# Fitting an antibody to a helix-turn-helix regulator

How can a binder cover a charged side chain and still repay it for the water it loses? The site on this helix-turn-helix transcriptional regulator from Bacillales poses that problem. A glutamate sits beside a tyrosine in a short loop, and the nearby helices present a mixture of charged, polar and hydrophobic groups.

Target sequence: MPSHVIYCCIPTWYNLPLDRYLLLRGASELALARGRCRLRYLLKRANMSQAELARRTEYSRQQVSNWVNNREKIPWDAALNISYVLSCHMEELYEIVNV

Starting antibody Fv: VH: QVQLVQSGAEVKKPGSSVKVSCKASGGNFRDYTIHWVRQAPGQGLEWIGRIFPGPGTTNYNQKFKGRATITADKSTSTAYMELSSLRSEDTAVYYCARIDGSKSYQLAYWGQGTLVTVSS VL: QIQLTQSPSSLSASVGDRVTITCSASSSVDDIYWYQQKPGKAPKAWIYYTSNLESGVPSRFSGSGSGTDYTLTISSLQPEDFATYYCQQFSGYLYTFGGGTKVEIK

Backbone model:
Amino acid sequence: MPSHVIYCCIPTWYNLPLDRYLLLRGASELALARGRCRLRYLLKRANMSQAELARRTEYSRQQVSNWVNNREKIPWDAALNISYVLSCHMEELYEIVNV
Amino acid sequence: QVQLVQSGAEVKKPGSSVKVSCKASGGNFRDYTIHWVRQAPGQGLEWIGRIFPGPGTTNYNQKFKGRATITADKSTSTAYMELSSLRSEDTAVYYCARIDGSKSYQLAYWGQGTLVTVSS
Amino acid sequence: QIQLTQSPSSLSASVGDRVTITCSASSSVDDIYWYQQKPGKAPKAWIYYTSNLESGVPSRFSGSGSGTDYTLTISSLQPEDFATYYCQQFSGYLYTFGGGTKVEIK
């Protein structure tokens, strides 16, 4: 089994209870982290431009672009504002990976 | 049409606090940020802070951190700004304003202003 | 944090004059917003994104600039243009205003 990666699109083993998942991986611990930003997909789904997201959340267009293109990670308060505007849950903003 | 109606003028003693209200109508209160801006007599505009009522997130001008508290009540579509430890230099007209949000970052809608006078 | 310096702080001009107000930022900004305020009234949104006139703003008004240097110009001053004009910027989480320019009509 490769690194501690949790794949959101792997329904069967991704849905296993956490203790069973750890046993299958043989790991003594599980560390989760944000992978790639999903803003480009979520914006397309909401039919919303990066510029409109920027205006609604009061971040600069450059800052939103930096998040969309994975140059910076979205801070917590920004994630709250963005998920509100996009009508999604905060955990949807990123792919989740095991590190 | 978006309208912002503020509470009436107040006279306060130094060391006390004041809480100004801003009732919004004609728009989606939860979806757009409300800002607070003050203007001392004969002086310019000074940004105090903002709230995004939906998620409840706030940002403040560092000058006012520790003294200013901005809140929103979504059920009444009302924003509040409380300023504590008042001094004579806090005498000003306090405005609430809502962002445009649809085309720009500009503060497009303004309340009528609330005069707060701090005197002994 | 970014400071905005407006110049002049006040001016007097005759009807028909060309008036130019400057707004200088302490470091580069993306855009400047302008507000008009008449005595006893709340400010009005006037120009957004440096050069776009708000609805109802007469075409004698224009805005321009980039980087640190921005201007508001009135091509032919009218009596109703008596007001104080404020520039404003947005950078990160912080809104800041210039000190204002009071325009008086002779």

Residues are numbered sequentially along each chain, and VH and VL mark the antibody's heavy and light variable domains. Every effect comes from comparing predicted interfaces, so structures and outcomes alike are computed, not measured.

In the starting design, target Glu58 receives hydrogen bonds from VH Thr33, VH His35 and VL Tyr95, and forms a salt bridge with VH Arg50. VH Phe52, Pro55 and Thr57 lie against the target helix that carries Leu80, Asn81, Tyr84 and Val85. Each variant is made from the working design, the best so far, and compared with it.

## 1. VH G54Y

What happens when a glycine in CDR-H2 becomes a tyrosine?

Result: The variant ranks far worse and is set aside. VH Gly54 only grazes target Tyr84, and with tyrosine there the complex cannot be modelled confidently. The ring may lack room, or the loop may need a backbone shape that glycine adopts more easily.

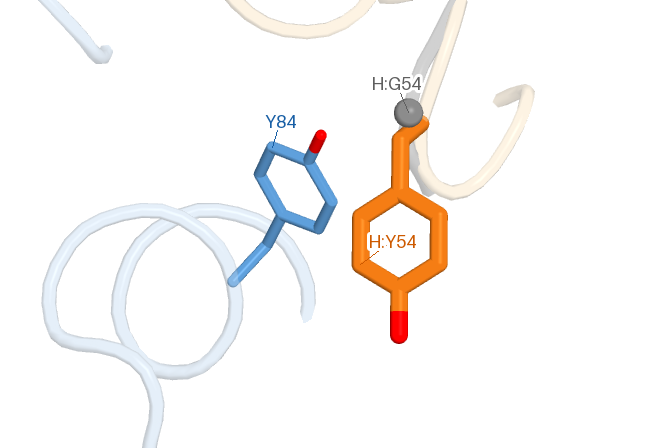
VH G54Y is overlaid on the working design's pose near target Tyr84, with the old side chain gray, the new one orange and the target blue. These views use one predicted model apiece and draw its polar contacts as dashes; the description keeps to bonds found in a majority of the models.

## 2. VH Y105R

Can arginine stand in for this CDR-H3 tyrosine?

Result: Predicted binding is much weaker, so the tyrosine stays. VH Tyr105 rests against target Ala54, Arg55, Glu58 and Tyr59, and hydrogen bonds to the backbone of Tyr59. The variant has no reliable pose. Arginine probably cannot reproduce the fit of a rigid ring tipped with a hydroxyl.

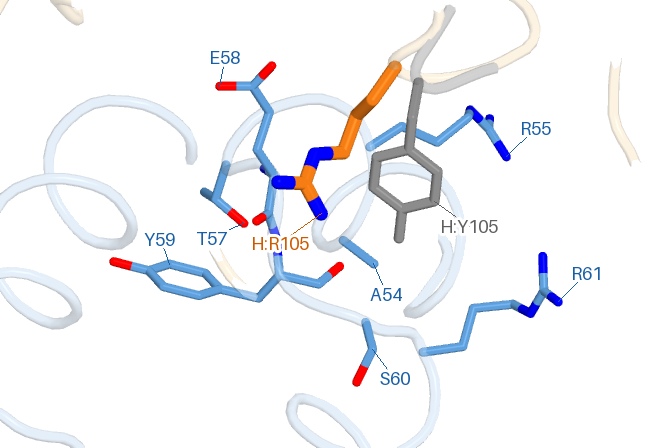
VH Y105R is laid onto the working design's pose beside target Ala54, Arg55 and Thr57 through Arg61.

## 3. VH T57S

Does it matter if this CDR-H2 threonine loses a methyl group to become serine?

Result: The substitution is predicted to be very harmful and is dropped. VH Thr57 touches target Leu80 and Asn81 and hydrogen bonds to the latter. Serine retains a hydroxyl, yet the antibody's placement becomes uncertain. The methyl group may provide packing while holding the hydroxyl in a useful orientation.

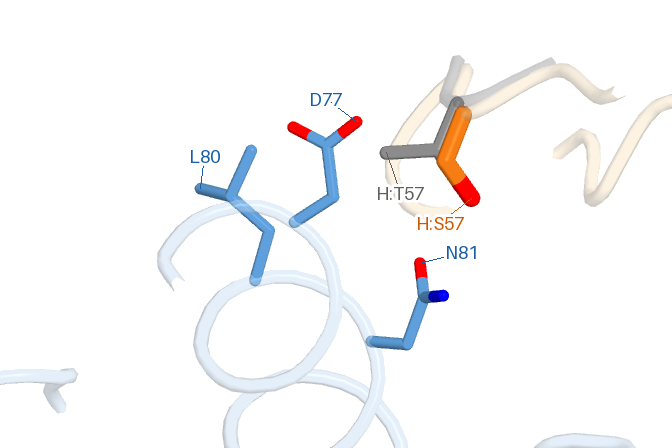
VH T57S is superimposed on the working design's pose with target Asp77, Leu80 and Asn81.

## 4. VH S102Q

How does a longer polar side chain, glutamine, fare in place of serine in CDR-H3?

Result: It ranks far worse, and serine is retained. VH Ser102 makes a backbone hydrogen bond with target Arg55, which glutamine could in principle also make, so that contact does not explain the loss. Crowding of the loop is possible, but there is no dependable structure of the variant to show it.

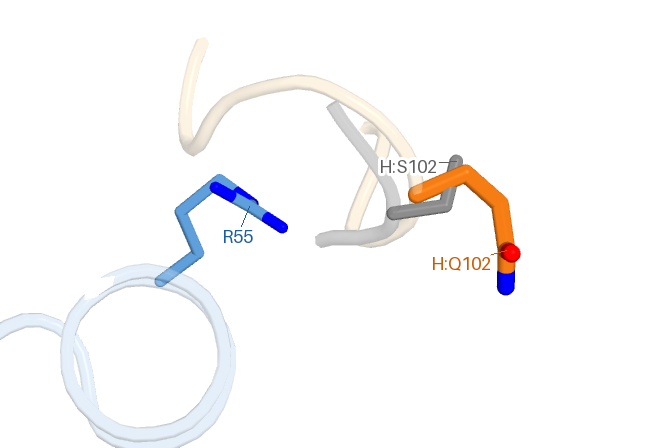
VH S102Q is placed on the working design's pose next to target Arg55.

## 5. VH Y105L

What if the CDR-H3 tyrosine becomes a hydrophobic leucine?

Result: Predicted binding is weaker, and the working design is unchanged. Leucine lacks both the flat ring that lies against target Ala54, Arg55, Glu58 and Tyr59 and a hydroxyl to offer the target backbone. Its own contacts are uncertain. The penalty is smaller than with arginine, which suggests that hydrophobic bulk replaces part of what tyrosine supplies.

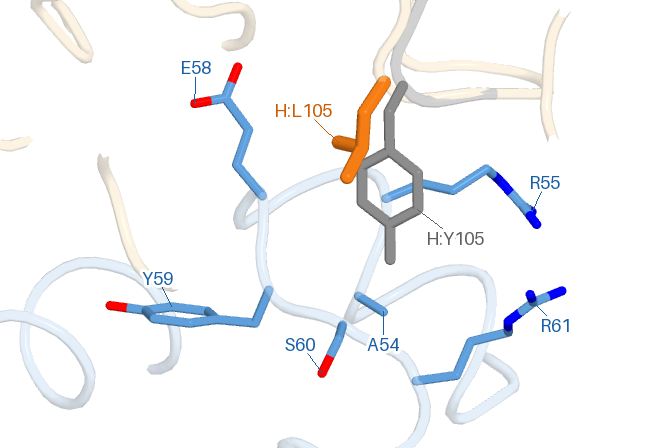
VH Y105L is shown with target Ala54, Arg55 and Glu58 through Arg61.

## 6. VH T57F and VL F90Y

What follows from putting phenylalanine in CDR-H2 while adding a hydroxyl to a ring in CDR-L3?

Result: The pair ranks far worse, and neither substitution is kept. In the working design, VH Thr57 meets target Leu80 and Asn81, while VL Phe90 lies against target Glu58 and Tyr59. The variant removes the hydroxyl available to Asn81 and enlarges both side chains. It yields no trustworthy pose, and either change could be responsible.

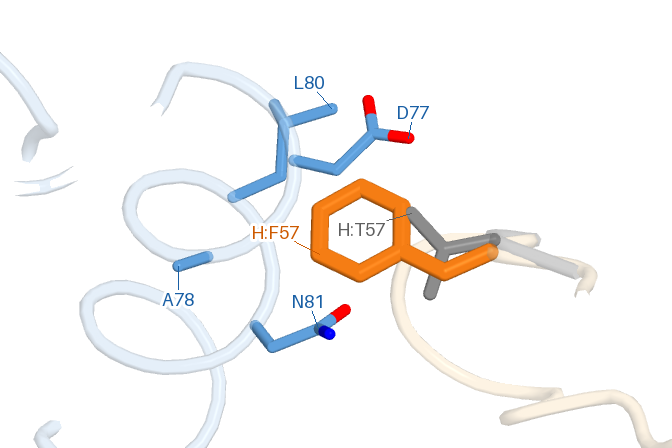
VH T57F is overlaid on the working design's pose among target Asp77, Ala78, Leu80 and Asn81.

## 7. VH T57H

Can histidine, a ring that forms hydrogen bonds, take the place of the same threonine?

Result: Predicted binding is far weaker, so threonine remains. Its packing on target Leu80 and Asn81 and its bond to Asn81 give way to an unresolved interface. Since both the smaller serine and the larger histidine do poorly, this spot seems to need threonine's compact, branched shape as well as polarity.

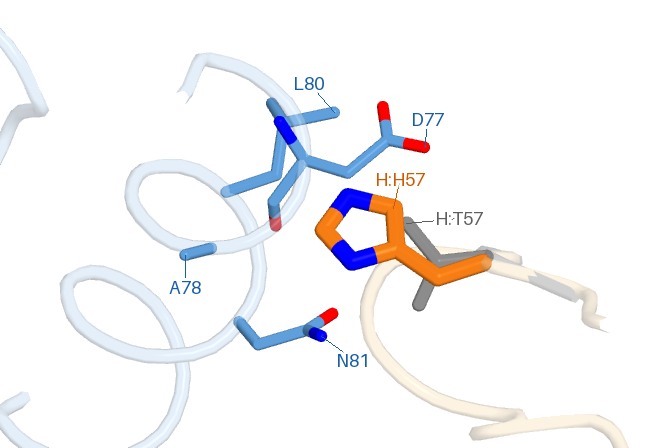
VH T57H is laid onto the working design's pose with target Asp77, Ala78, Leu80 and Asn81.

## 8. VL G92N

What does asparagine do in place of a glycine in CDR-L3?

Result: The variant ranks far better and becomes the working design. VL Gly92 only brushes target Glu58, whereas Asn92 lies against target Tyr59 and hydrogen bonds to the backbone of target Ser60. Next door, VL Tyr93 gains a backbone-to-backbone hydrogen bond with Glu58, although VL Phe90 loses its packing on that residue. The small amide appears to help CDR-L3 pair with the exposed backbone of the target loop.

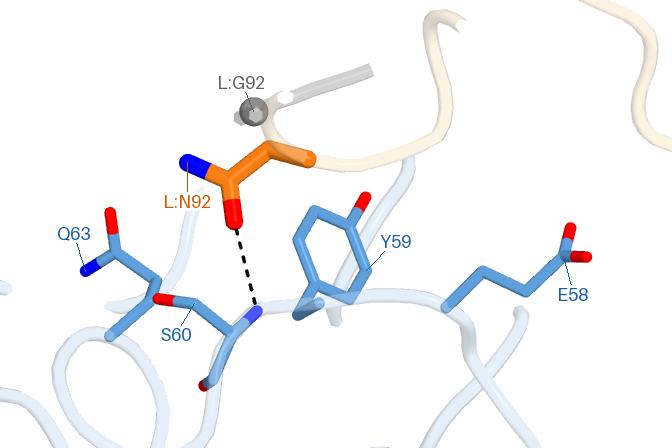
VL G92N is shown with target Glu58, Tyr59, Ser60 and Gln63.

## 9. VH R30N and VH I99H

How does the design respond to asparagine in CDR-H1 together with histidine in CDR-H3?

Result: Predicted binding is stronger, and both substitutions are carried forward. VH position 30 scarcely reaches target Tyr84 as either arginine or asparagine. VH His99 keeps the packing that isoleucine makes on target Glu58 and adds a hydrogen bond to it. Another polar partner for the carboxylate is a plausible cause of the gain, but neither change is tested alone.

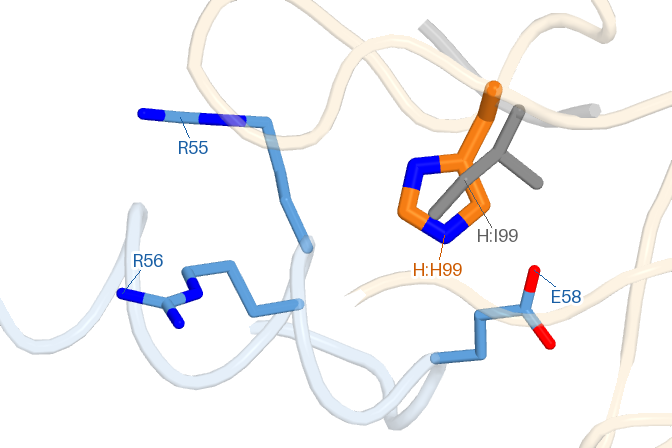
VH I99H appears beside target Arg55, Arg56 and Glu58.

## 10. VH R50N and VL Y93S

What is the effect of smaller polar residues at these positions in CDR-H2 and CDR-L3?

Result: Together they are predicted to be very harmful, and both are discarded. VH Arg50 packs against target Glu58, forms a salt bridge with it and hydrogen bonds to the backbone of target Thr57. VL Tyr93 leans on target Tyr59. The variant cannot be placed with confidence, perhaps because it loses the charge, the aromatic packing or both.

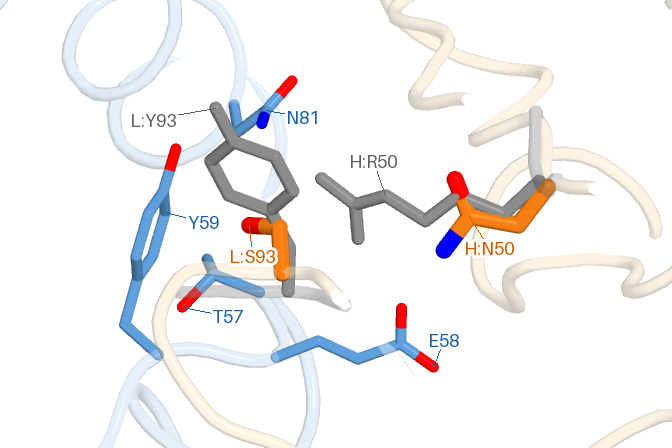
VH R50N and VL Y93S are superimposed on the working design's pose with target Thr57, Glu58, Tyr59 and Asn81.

## 11. VH G54K and VH H99Q

What if lysine replaces the CDR-H2 glycine and glutamine replaces the CDR-H3 histidine?

Result: This combination ranks far worse and is not adopted. VH Gly54 lies at the edge of target Tyr84, and VH His99 packs and hydrogen bonds with target Glu58. The new contacts cannot be read reliably. The outcome fits the need for glycine suggested by G54Y, though losing histidine may also matter.

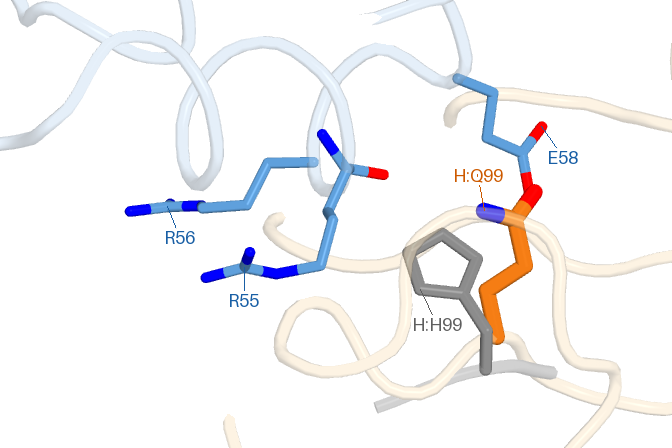
VH H99Q is overlaid on the working design's pose near target Arg55, Arg56 and Glu58.

## 12. VL Y49K

How does lysine compare with tyrosine in CDR-L2, near target Arg55 and Arg61?

Result: The two rank about the same, and the working design keeps tyrosine. VL Tyr49 makes only glancing contact with those arginines, and Lys49 has no persistent target partner. The salt bridge from VL Asp31 to target Arg61 also disappears, which suggests that this edge of the interface contributes little.

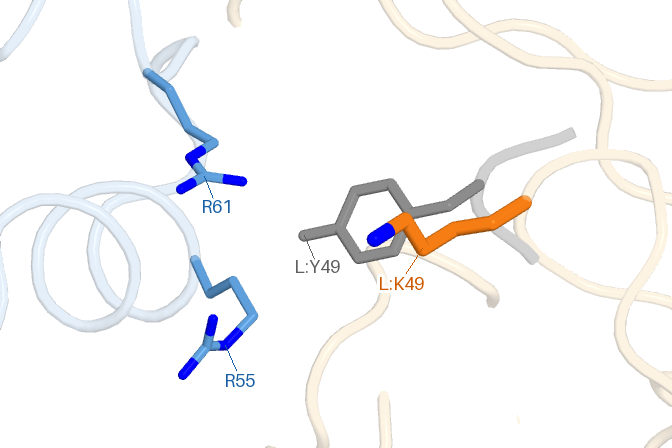
VL Y49K is shown with target Arg55 and Arg61.

## 13. VL Y95F

What happens when this CDR-L3 tyrosine loses its hydroxyl?

Result: Predicted binding becomes much weaker, and the variant is left behind. VL Tyr95 both packs against target Glu58 and hydrogen bonds to it. Phenylalanine keeps the ring but cannot donate that bond, and no convincing pose emerges. Covering the carboxylate here without offering a polar partner is probably costly.

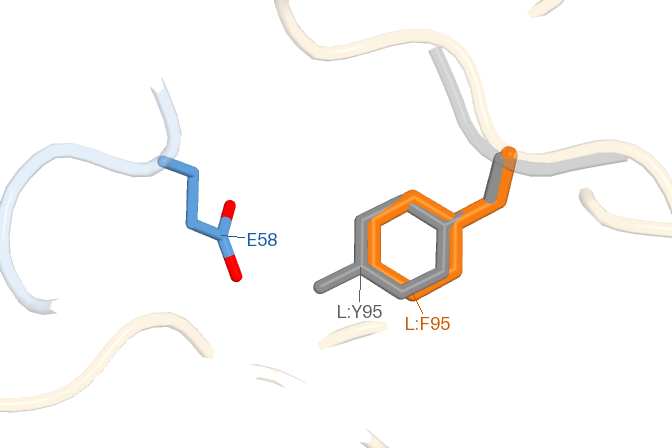
VL Y95F is laid onto the working design's pose beside target Glu58.

## 14. VL Y95R

Can arginine serve at the same position?

Result: The substitution is predicted to be helpful and joins the working design. VL Arg95 forms a salt bridge with target Glu58 in place of tyrosine's hydrogen bond and packing. Its neighbors adjust: VH His99 trades its hydrogen bond to Glu58 for one to the backbone of target Arg55, VH Arg50 stops packing on Glu58, and VL Asn92 gains a hydrogen bond to target Gln63. Read alongside Y95F, this suggests that a partner for the carboxylate matters more here than an aromatic ring.

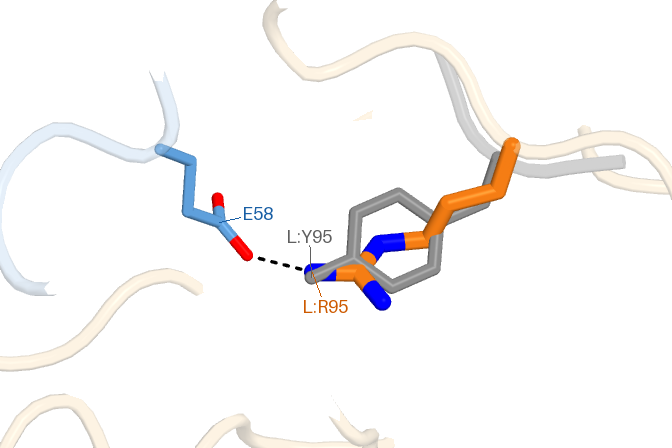
VL Y95R appears next to target Glu58.

## 15. VL Y49Q

What does a neutral glutamine do in place of the CDR-L2 tyrosine?

Result: It is predicted to be harmless but brings no clear gain, so tyrosine stays. VL Gln49 has no lasting target contact, where tyrosine skims target Arg55 and Arg61. Elsewhere, VH Ser102 gains packing on target Glu52 and Arg56. The variant loses the VH Gly101 backbone hydrogen bond to target Arg55, the VL Asp31 salt bridge to target Arg61 and the VL Asn92 hydrogen bond to target Gln63. These shifts may offset one another or simply be minor.

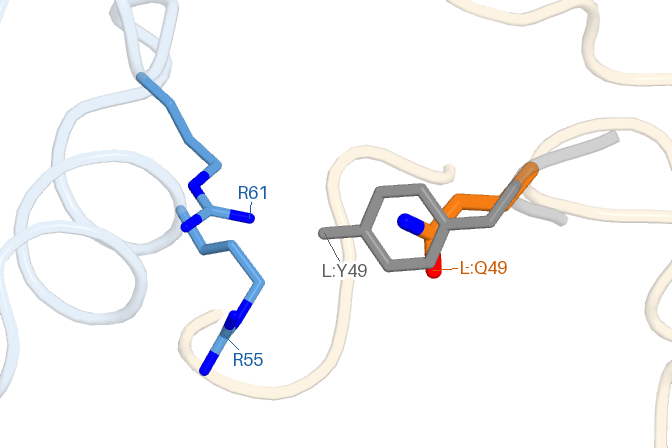
VL Y49Q is shown near target Arg55 and Arg61.

## What this target wants from a binder

The best design overall carries VH R30N and I99H with VL G92N and Y95R. It ranks far better than the start, and its interface is predicted with confidence.

Final Fv: VH: QVQLVQSGAEVKKPGSSVKVSCKASGGNFNDYTIHWVRQAPGQGLEWIGRIFPGPGTTNYNQKFKGRATITADKSTSTAYMELSSLRSEDTAVYYCARHDGSKSYQLAYWGQGTLVTVSS VL: QIQLTQSPSSLSASVGDRVTITCSASSSVDDIYWYQQKPGKAPKAWIYYTSNLESGVPSRFSGSGSGTDYTLTISSLQPEDFATYYCQQFSNYLRTFGGGTKVEIK

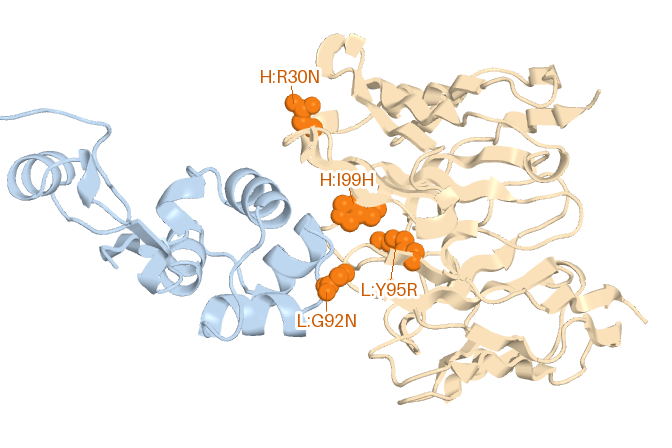
The whole final complex shows the target in pale blue and the antibody in pale orange, with side chains that differ from the start as orange spheres.

The predictions favor surrounding target Glu58 with hydrogen bond donors and positive charge. VH Thr33 and His35 supply hydrogen bonds, and VH Arg50 and VL Arg95 supply salt bridges. VH His99 packs alongside, although its benefit is seen only in combination with VH Asn30.

Along the rest of the target loop, they favor side chains that both pack on Tyr59 and bond to the target backbone: tyrosine at VH 105 and asparagine at VL 92. The rings of VL Phe90 and Tyr93 add further packing. Against the target helix bearing Asn81 and Tyr84, the favored surface combines hydrophobic VH Phe52 and Pro55 with a small, branched, polar threonine at VH 57.

VL 49 tolerates lysine or glutamine without benefit. The predictions argue against larger side chains at VH Gly54 or Ser102, against reshaping VH Thr57 or Tyr105, against shortening VH Arg50 and VL Tyr93 together, and against a side chain at VL 95 that offers target Glu58 no polar partner.